# Designing a helical minibinder for a ubiquitin-like protein

A glutamate stands out on the surface of our target, a ubiquitin-like protein from Clupeocephala. It projects from a loop, offering a negative charge beside a largely nonpolar stretch of sheet. A 67-residue minibinder lies across this site, touching it with two helices.

Target sequence: MTSQRDLDTVNLRLILVSGKTQDFTFSPNDSATDIARHVFENWPAGWEEESVSSPSILRLIFQGRFLHGNVTLGALKLPPGRTTVMHLVARETLPEPNSHGQRNREKTTESSCCLLL

Starting binder sequence: NNHEEEERRAFLDLQDRIEALTELGMRIARRLLRRGSIRGAIRMIRGMIRSIRILIRDYRRARAAAQ

In silico complex, binder last:
């Protein structure tokens, strides 16, 4: 049997746009911002072509959605002891959350327009 | 109709995620081409396509679970 502390860890497999992967271990209390900082400070060997200038532009995608910086792994209710897959991407700014739609709907449409072309 | 609006919003989110992966992957691929690494650029584009397929699969699973 594993210890209590082993059950309180989260195994992440981060996938770059290139398809390269690296496994990391975090606490349920770690936020998306904490994860980005840790990965930036411990940038894996072999990821040099995709290096970034700052952890602030690293974003995580889980189940097709960007994680807000304040979201913790514990809030995602991940299965313990299983490796969770997320994409790690470099994006200087996040698009506006779609909950904003009433006043900034045209900005959201503008972003979608680029994809449709 | 709230169901149609939810589906429209979810599709727009998917498009934004695809745009993010594509923009990043193509930027890196173009850099690799400028440095003369044609095999690296091809490998990058193949990886980008695979990453987009994974993103779409995750989107489909999330929408199915919401049914």
């Amino acid at each position: 049997m594993t210890s209590q502390r082993d059950l309180d860890t989260v195994n992440l497999r981060l996938i770059l746009v290139s398809g390269k992967t690296q496994d990391f271990t975090f606490s349920p209390n770690d936020s998306a911002t904490d994860i980005a900082r840790h990965v930036f400070e411990n940038w894996p060997a072999g990821w040099e072509e995709e290096s970034v200038s700052s952890p602030s532009i690293l974003r995580l995608i889980f189940q097709g959605r960007f994680l807000h910086g304040n979201v913790t792994l514990g809030a995602l209710k991940l299965p313990p002891g299983r490796t969770t897959v997320m994409h790690l991407v470099a994006r200087e700014t996040l698009p506006e959350p779609n909950s904003h739609g009433q006043r900034n709907r045209e900005k959201t449409t503008e972003s979608s327009c680029c994809l449709l072309l | 109709n709230n169901h149609e609006e939810e589906e429209r919003r979810a599709f727009l989110d998917l498009q934004d995620r695809i745009e993010a992966l594509t923009e990043l992957g193509m930027r890196i691929a173009r850099r690799l081409l400028r440095r003369g690494s044609i095999r690296g650029a091809i490998r990058m584009i193949r990886g980008m396509i695979r990453s987009i397929r994974i993103l779409i699969r995750d989107y489909r699973r999330a929408r199915a679970a919401a049914q």

The glutamate is target E49. The binder's first helix reaches it and target R65, while the second runs past target residues I15 to S18 and H87. Nothing here is measured in a laboratory: every structure and every outcome is computed. Each variant is built on the reference, meaning the best design so far, and compared with it. Mutations always refer to the binder.

## R31Y

Binder R31, on the first helix, forms a salt bridge with target E49 and a hydrogen bond to its backbone. With R31Y, the complex is predicted to be much less stable. No reliable binding pose emerges. Tyrosine has no positive charge, so losing the ion pair is a likely cause.

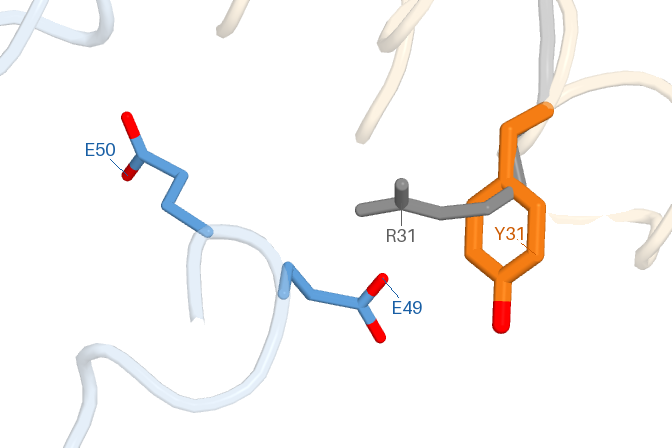
R31Y overlaid on the reference pose near target E49 and E50, with the old side chain gray, the new one orange and target residues blue. Here and below, any dashes link polar atoms that lie close in one sampled model; the text goes by what most predictions agree on, which may be fewer bonds.

## R35K

One turn along, binder R35 also forms a salt bridge with target E49. Grafting R35K onto the reference loosens its predicted grip, and the pose becomes uncertain. Lysine keeps the charge, which suggests that arginine's reach and broad hydrogen-bonding head matter too.

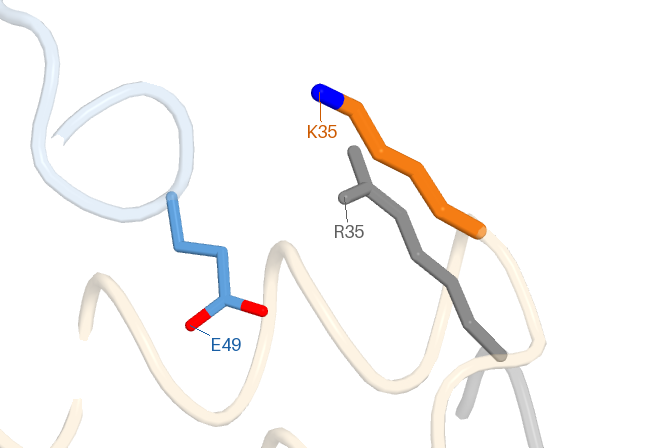
R35K beside target E49.

## G47S

Binder G47, on the second helix, only grazes target V17, S18 and G19. For modelled binding, G47S is very harmful. The variant has no dependable pose. The helix probably passes so close to the target that even serine crowds it.

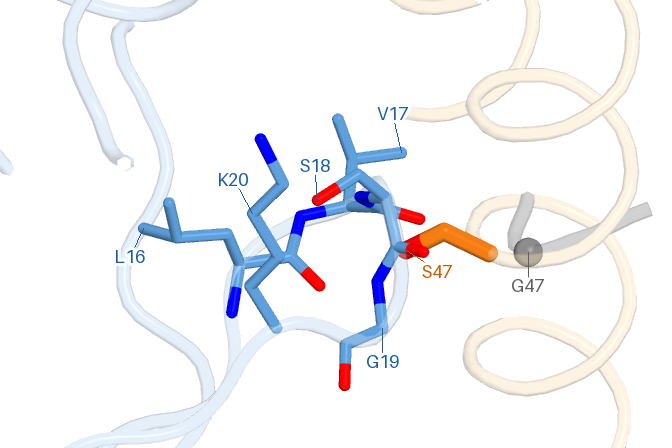
G47S overlaid on the reference pose, with target L16 through K20.

## L32K

Binder L32 rests against target E49. In terms of predicted binding, L32K is a long step backward, leaving no trustworthy pose. A lysine near a glutamate looks attractive, but this position may need nonpolar packing more than another charge beside binder R31 and R35.

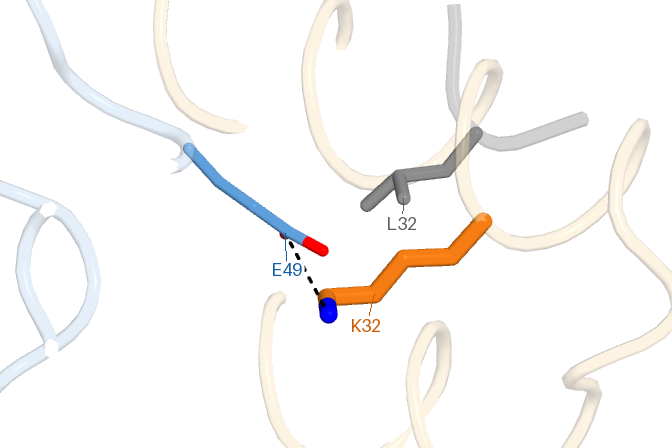
L32K near target E49.

## D13Y

Binder D13, early in the first helix, makes a salt bridge with target R65. D13Y greatly improves computed binding and becomes part of the reference. The tyrosine lies against R65. Packing along the arginine may suit this spot better than an exposed ion pair, which has to compete with water.

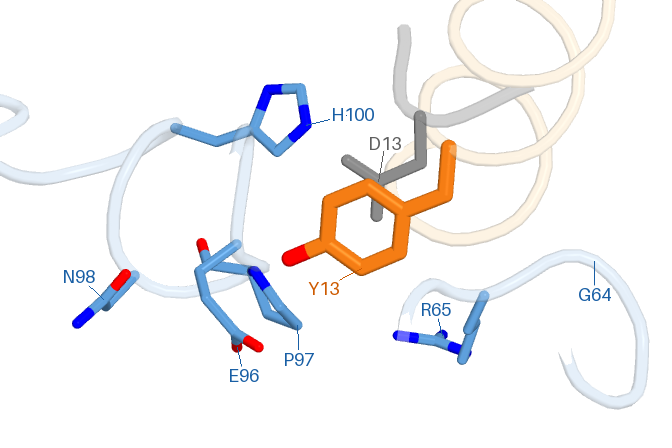
D13Y with target G64, R65 and nearby residues including P97 and H100.

## D58L

In the updated reference, binder D58 on the second helix just brushes target V85. Assuming the binder acquires D58L, we expect a far less stable complex. The binder cannot be placed with confidence, and so faint an original contact does not explain the loss.

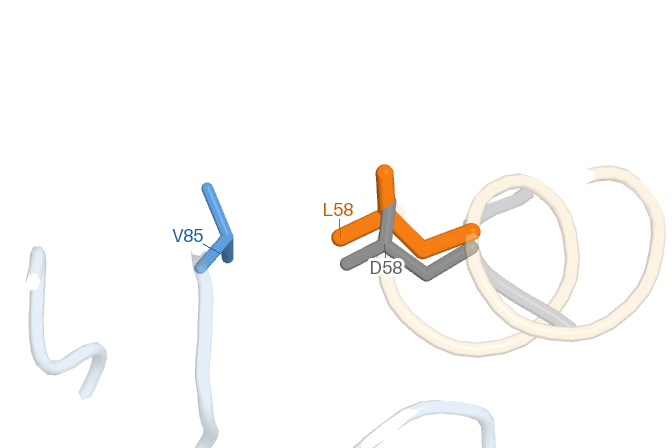
D58L overlaid on the reference pose near target V85.

## L14V + D16N + I28V

On the first helix, L14 grazes target G64, D16 pairs with target R91, and I28 lightly touches target V17, E49 and E50. Together, the mutations sharply loosen the predicted grip, and no clear pose remains. They remove a charge and shorten two nonpolar side chains, but the blame cannot be assigned.

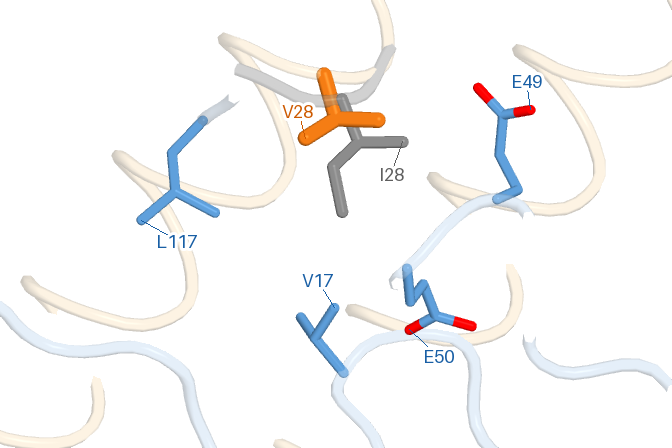
I28V overlaid on the reference pose, with target V17, E49, E50 and L117.

## L24F + R35N + M48V

Binder L24 packs against target V17 and A90, and R35 pairs with target E49. Binder M48 contacts V17 through both packing and a backbone hydrogen bond. The combination is predicted to be very harmful, and its pose is unreliable. Losing R35 fits the earlier lysine result, though reshaping the side chains around V17 could also contribute.

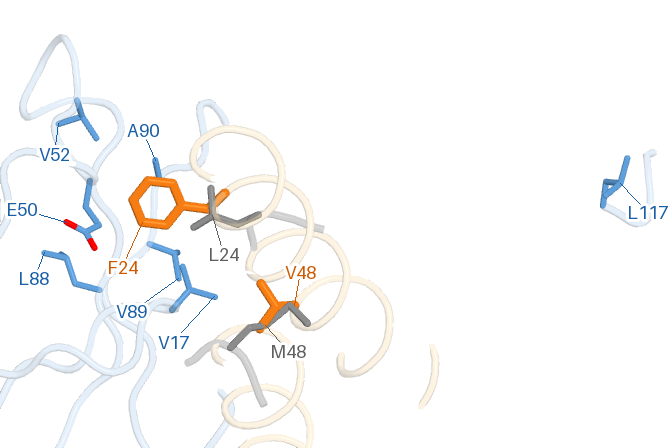
L24F and M48V among target residues including V17, V89 and A90.

## D16E + R17A + I28Y

Binder D16 pairs with target R91. Binder R17 lies against target I61 and F66, with its positive charge close to that of R91, while I28 grazes target V17, E49 and E50. In predicted binding, this variant is a large improvement, and all three mutations enter the reference.

E16 now packs against F66, A17 against I61, and Y28 against V17 and E50. Elsewhere, binder L14 gains a backbone hydrogen bond with target G64, A20 meets F66, and L21 meets target H87. Removing a bulky, repelled arginine may let the helix settle closer, although no mutation is tested alone.

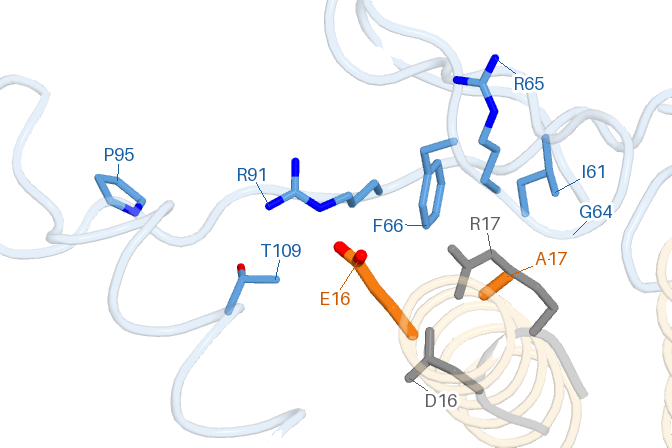
R17A and D16E with target residues including I61, F66 and R91.

## L24Y + R31N + I54D

Binder L24 sits on target V17, V89 and A90, R31 holds target E49, and I54 covers target I15 and H87. This variant reduces computed binding. Y24 packs against target A90 and R91 and hydrogen-bonds to the backbone of E92. N31 has no lasting contact, D54 scarcely reaches H87, and binder L21 leaves V17 and H87. The new contacts apparently cannot repay the lost salt bridge and nonpolar packing.

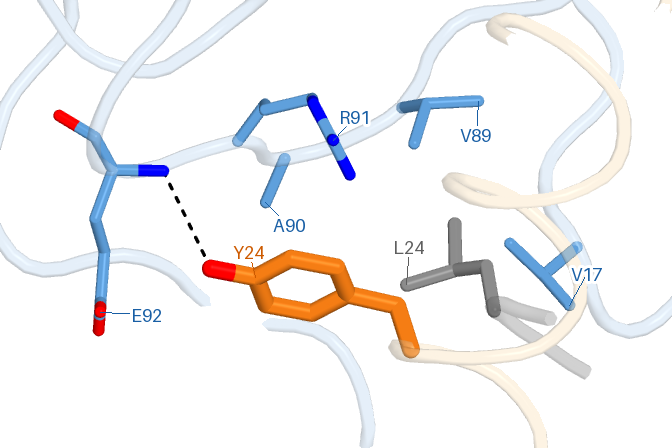
L24Y with target V17 and V89 through E92.

## L32I

Binder L32 still leans on target E49. With L32I, the complex is expected to be about as stable as before, so the reference stays. Isoleucine keeps the contact. Set beside L32K, this suggests that nonpolar character matters more here than exact shape.

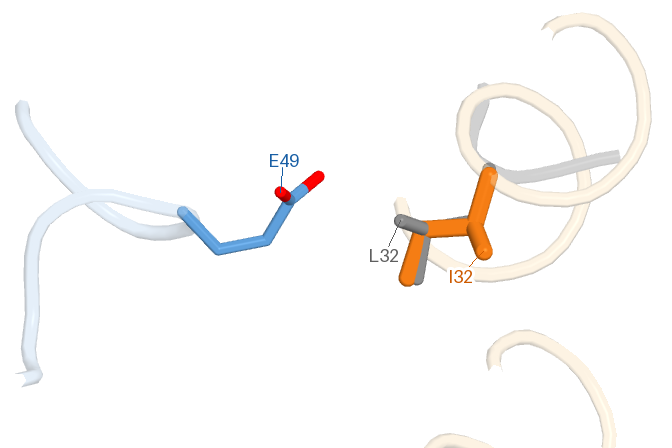
L32I beside target E49.

## Y13R

Binder Y13 lies along target R65. Grafting on Y13R leaves the predicted grip essentially unchanged, and the mutation is not kept. R13 packs against R65 despite their like charges, and binder Y59 gains contact with target G64. The earlier gain may therefore reflect replacing the short aspartate more than adding a ring.

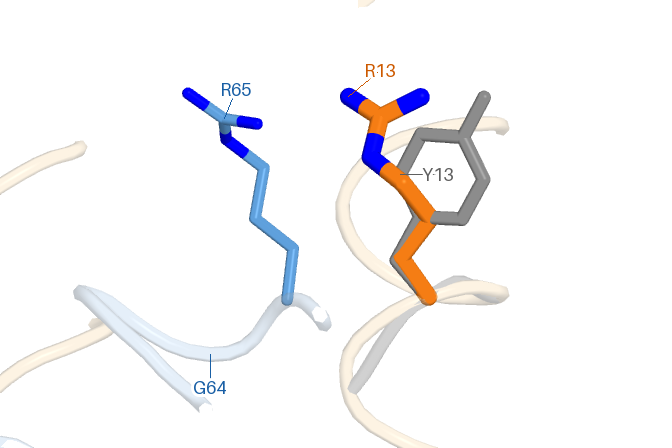
Y13R with target G64 and R65.

## L24Y + R35K + S51V

Binder L24 covers target V17, V89 and A90, and R35 pairs with target E49. Binder S51, on the second helix, touches V17 and hydrogen-bonds with target H87 and the backbone of L16. For modelled binding, the combination is harmful.

Y24 keeps V17 and A90, but V51 only packs against target I15. K35 makes no stable contact, and binder R31 loses its salt bridge as well. Both polar anchors, at E49 and around S51, appear disrupted.

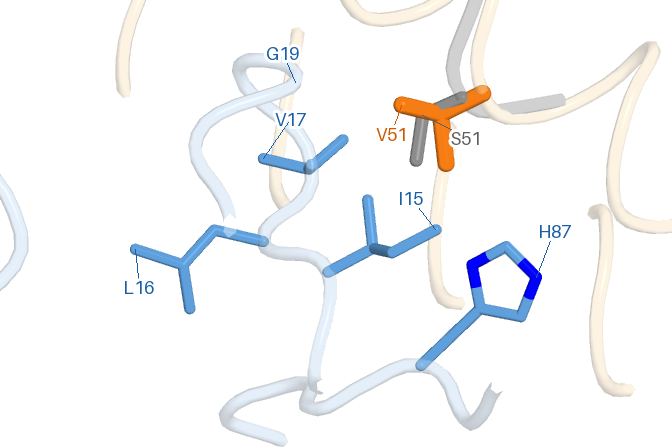
S51V with target I15, L16, V17, G19 and H87.

## F11L + Y13Q + Q15I

Binder F11 and Q15 have no persistent target contact in the reference, while Y13 touches target R65. In predicted binding, this variant is neither a gain nor a loss, and the reference stands. L11 and I15 stay clear of the target and Q13 packs against R65, again suggesting that several longer side chains can serve there.

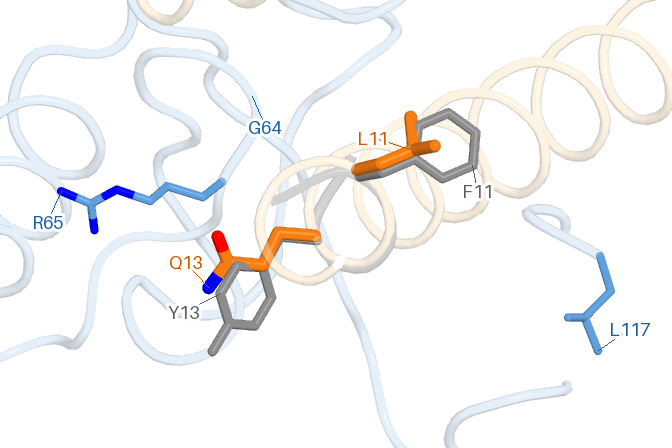
Y13Q and F11L with target G64, R65 and L117.

## L12Y + R35K + S51H

Binder L12 touches target L117, R35 pairs with E49, and S51 hydrogen-bonds with target L16 and H87. This variant greatly reduces computed binding. Y12 and K35 have no steady partners, and the salt bridge from binder R31 disappears. H51 packs against target I15 and H87 and hydrogen-bonds to the backbone of V17, while binder I54 loses I15. Histidine may be too bulky for serine's place, though R35K is already unfavorable alone.

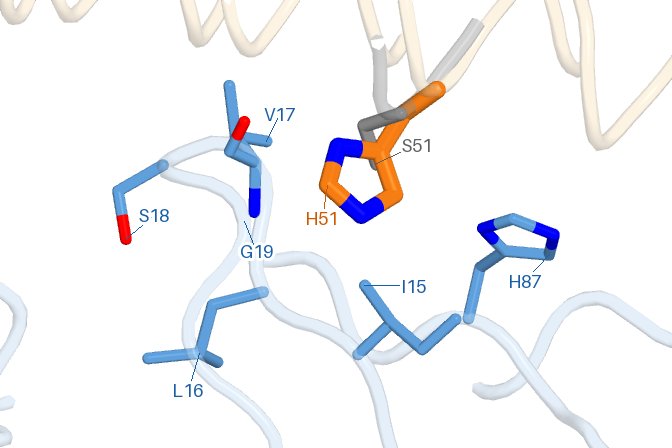
S51H with target I15 through G19 and H87.

## R35N + M48L + L55F

Binder R35 pairs with target E49, M48 sits against target V17, and L55 touches target H87. Assuming the binder acquires these mutations, we expect a less stable complex. L48 keeps the backbone hydrogen bond to V17 but loses the packing, while F55 spreads across target I61, G64 and H87. N35 lets go of E49, and binder R31 and L32 lose their salt bridge and packing there. That loss plausibly outweighs the broader contact of F55.

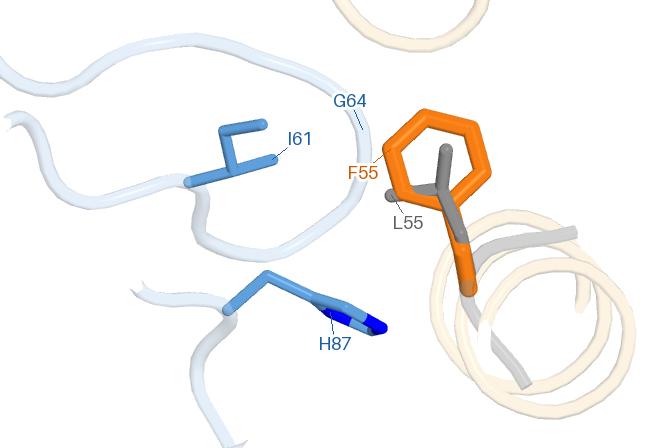
L55F with target I61, G64 and H87.

## L24Y + Y28K + S51L

Binder L24, Y28 and S51 all touch target V17. L24 also reaches V89 and A90, Y28 reaches E50, and S51 hydrogen-bonds with L16 and H87. These mutations severely loosen the predicted grip, and no convincing pose is found. Leucine cannot reproduce serine's side-chain hydrogen bonding, but the other changes around V17 may share responsibility.

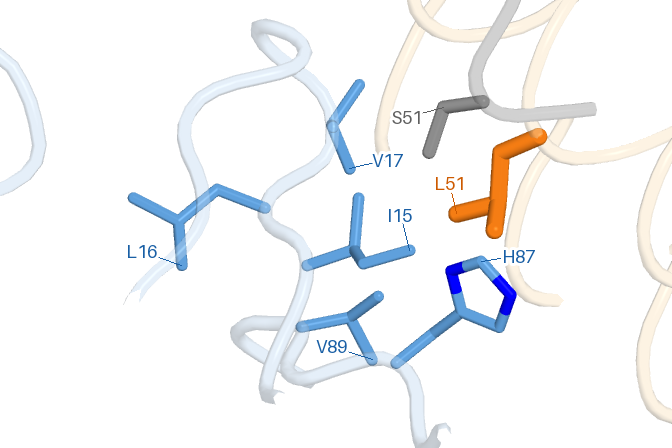
S51L with target I15, L16, V17, H87 and V89.

## L12D + Y28V + L32I

Binder L12 contacts target L117, Y28 contacts V17 and E50, and L32 contacts E49. For modelled binding, the combination is inconsequential, and it is not adopted. D12 leaves L117, V28 merely grazes E49, I32 keeps its packing, and binder M44 picks up V17. Neither L12 nor the Y28 ring seems essential, which points tentatively to positions 16 and 17 for the earlier gain.

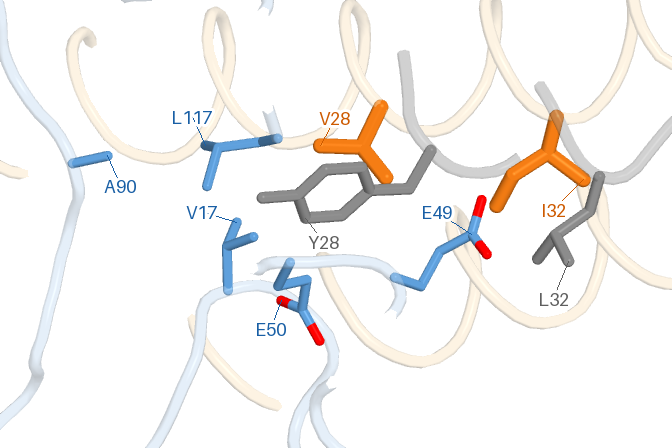
Y28V and L32I with target V17, E49, E50, A90 and L117.

## R8M + L12I + S51D

Binder R8 has no regular target contact, L12 touches target L117, and S51 hydrogen-bonds with L16 and H87. In predicted binding, this variant is a major step backward, with no credible pose. Since position 12 tolerates a more drastic change, suspicion falls on S51D, which may bury a charge against the target backbone.

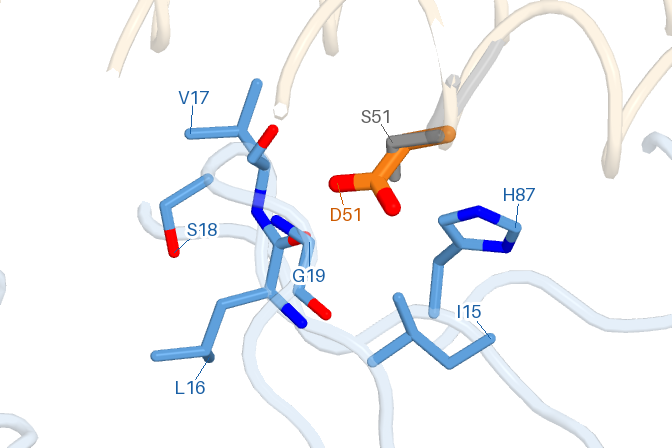
S51D overlaid on the reference pose, with target I15 through G19 and H87.

## The resulting design

The best design carries D13Y + D16E + R17A + I28Y. It is predicted to bind far better than the starting binder, with a confidently modelled interface.

Final binder sequence: NNHEEEERRAFLYLQEAIEALTELGMRYARRLLRRGSIRGAIRMIRGMIRSIRILIRDYRRARAAAQ

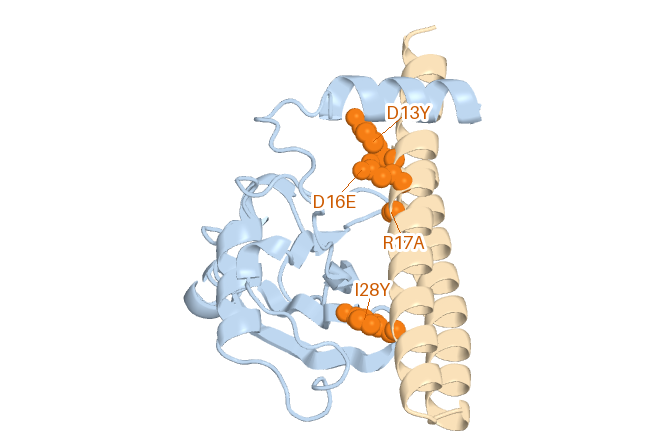
The final complex, with the target pale blue, the binder pale orange and side chains that differ from the start as orange spheres.

## What this target wants from a binder

At target E49, the predictions favor arginines at binder positions 31 and 35, with leucine or isoleucine at 32. Avoid lysine at 32 or 35, and avoid removing the charge at 31.

Around target V17 and H87, they favor glycine at 47 and a small hydrogen-bonding serine at 51, surrounded by nonpolar L21, L24, M48, I54 and L55. Every variant replacing L24 or S51 is predicted to bind less well, though always alongside other mutations. Aspartate is preferred to leucine at 58, for reasons the contacts leave open.

Near target I61, R65 and F66, the predictions favor tyrosine over aspartate at 13, with arginine and glutamine serving about equally well. They also favor glutamate at 16 with alanine at 17, which avoids placing a positive charge beside target R91. Positions 11, 12 and 15 appear permissive, and 28 accepts tyrosine or valine in the improved design.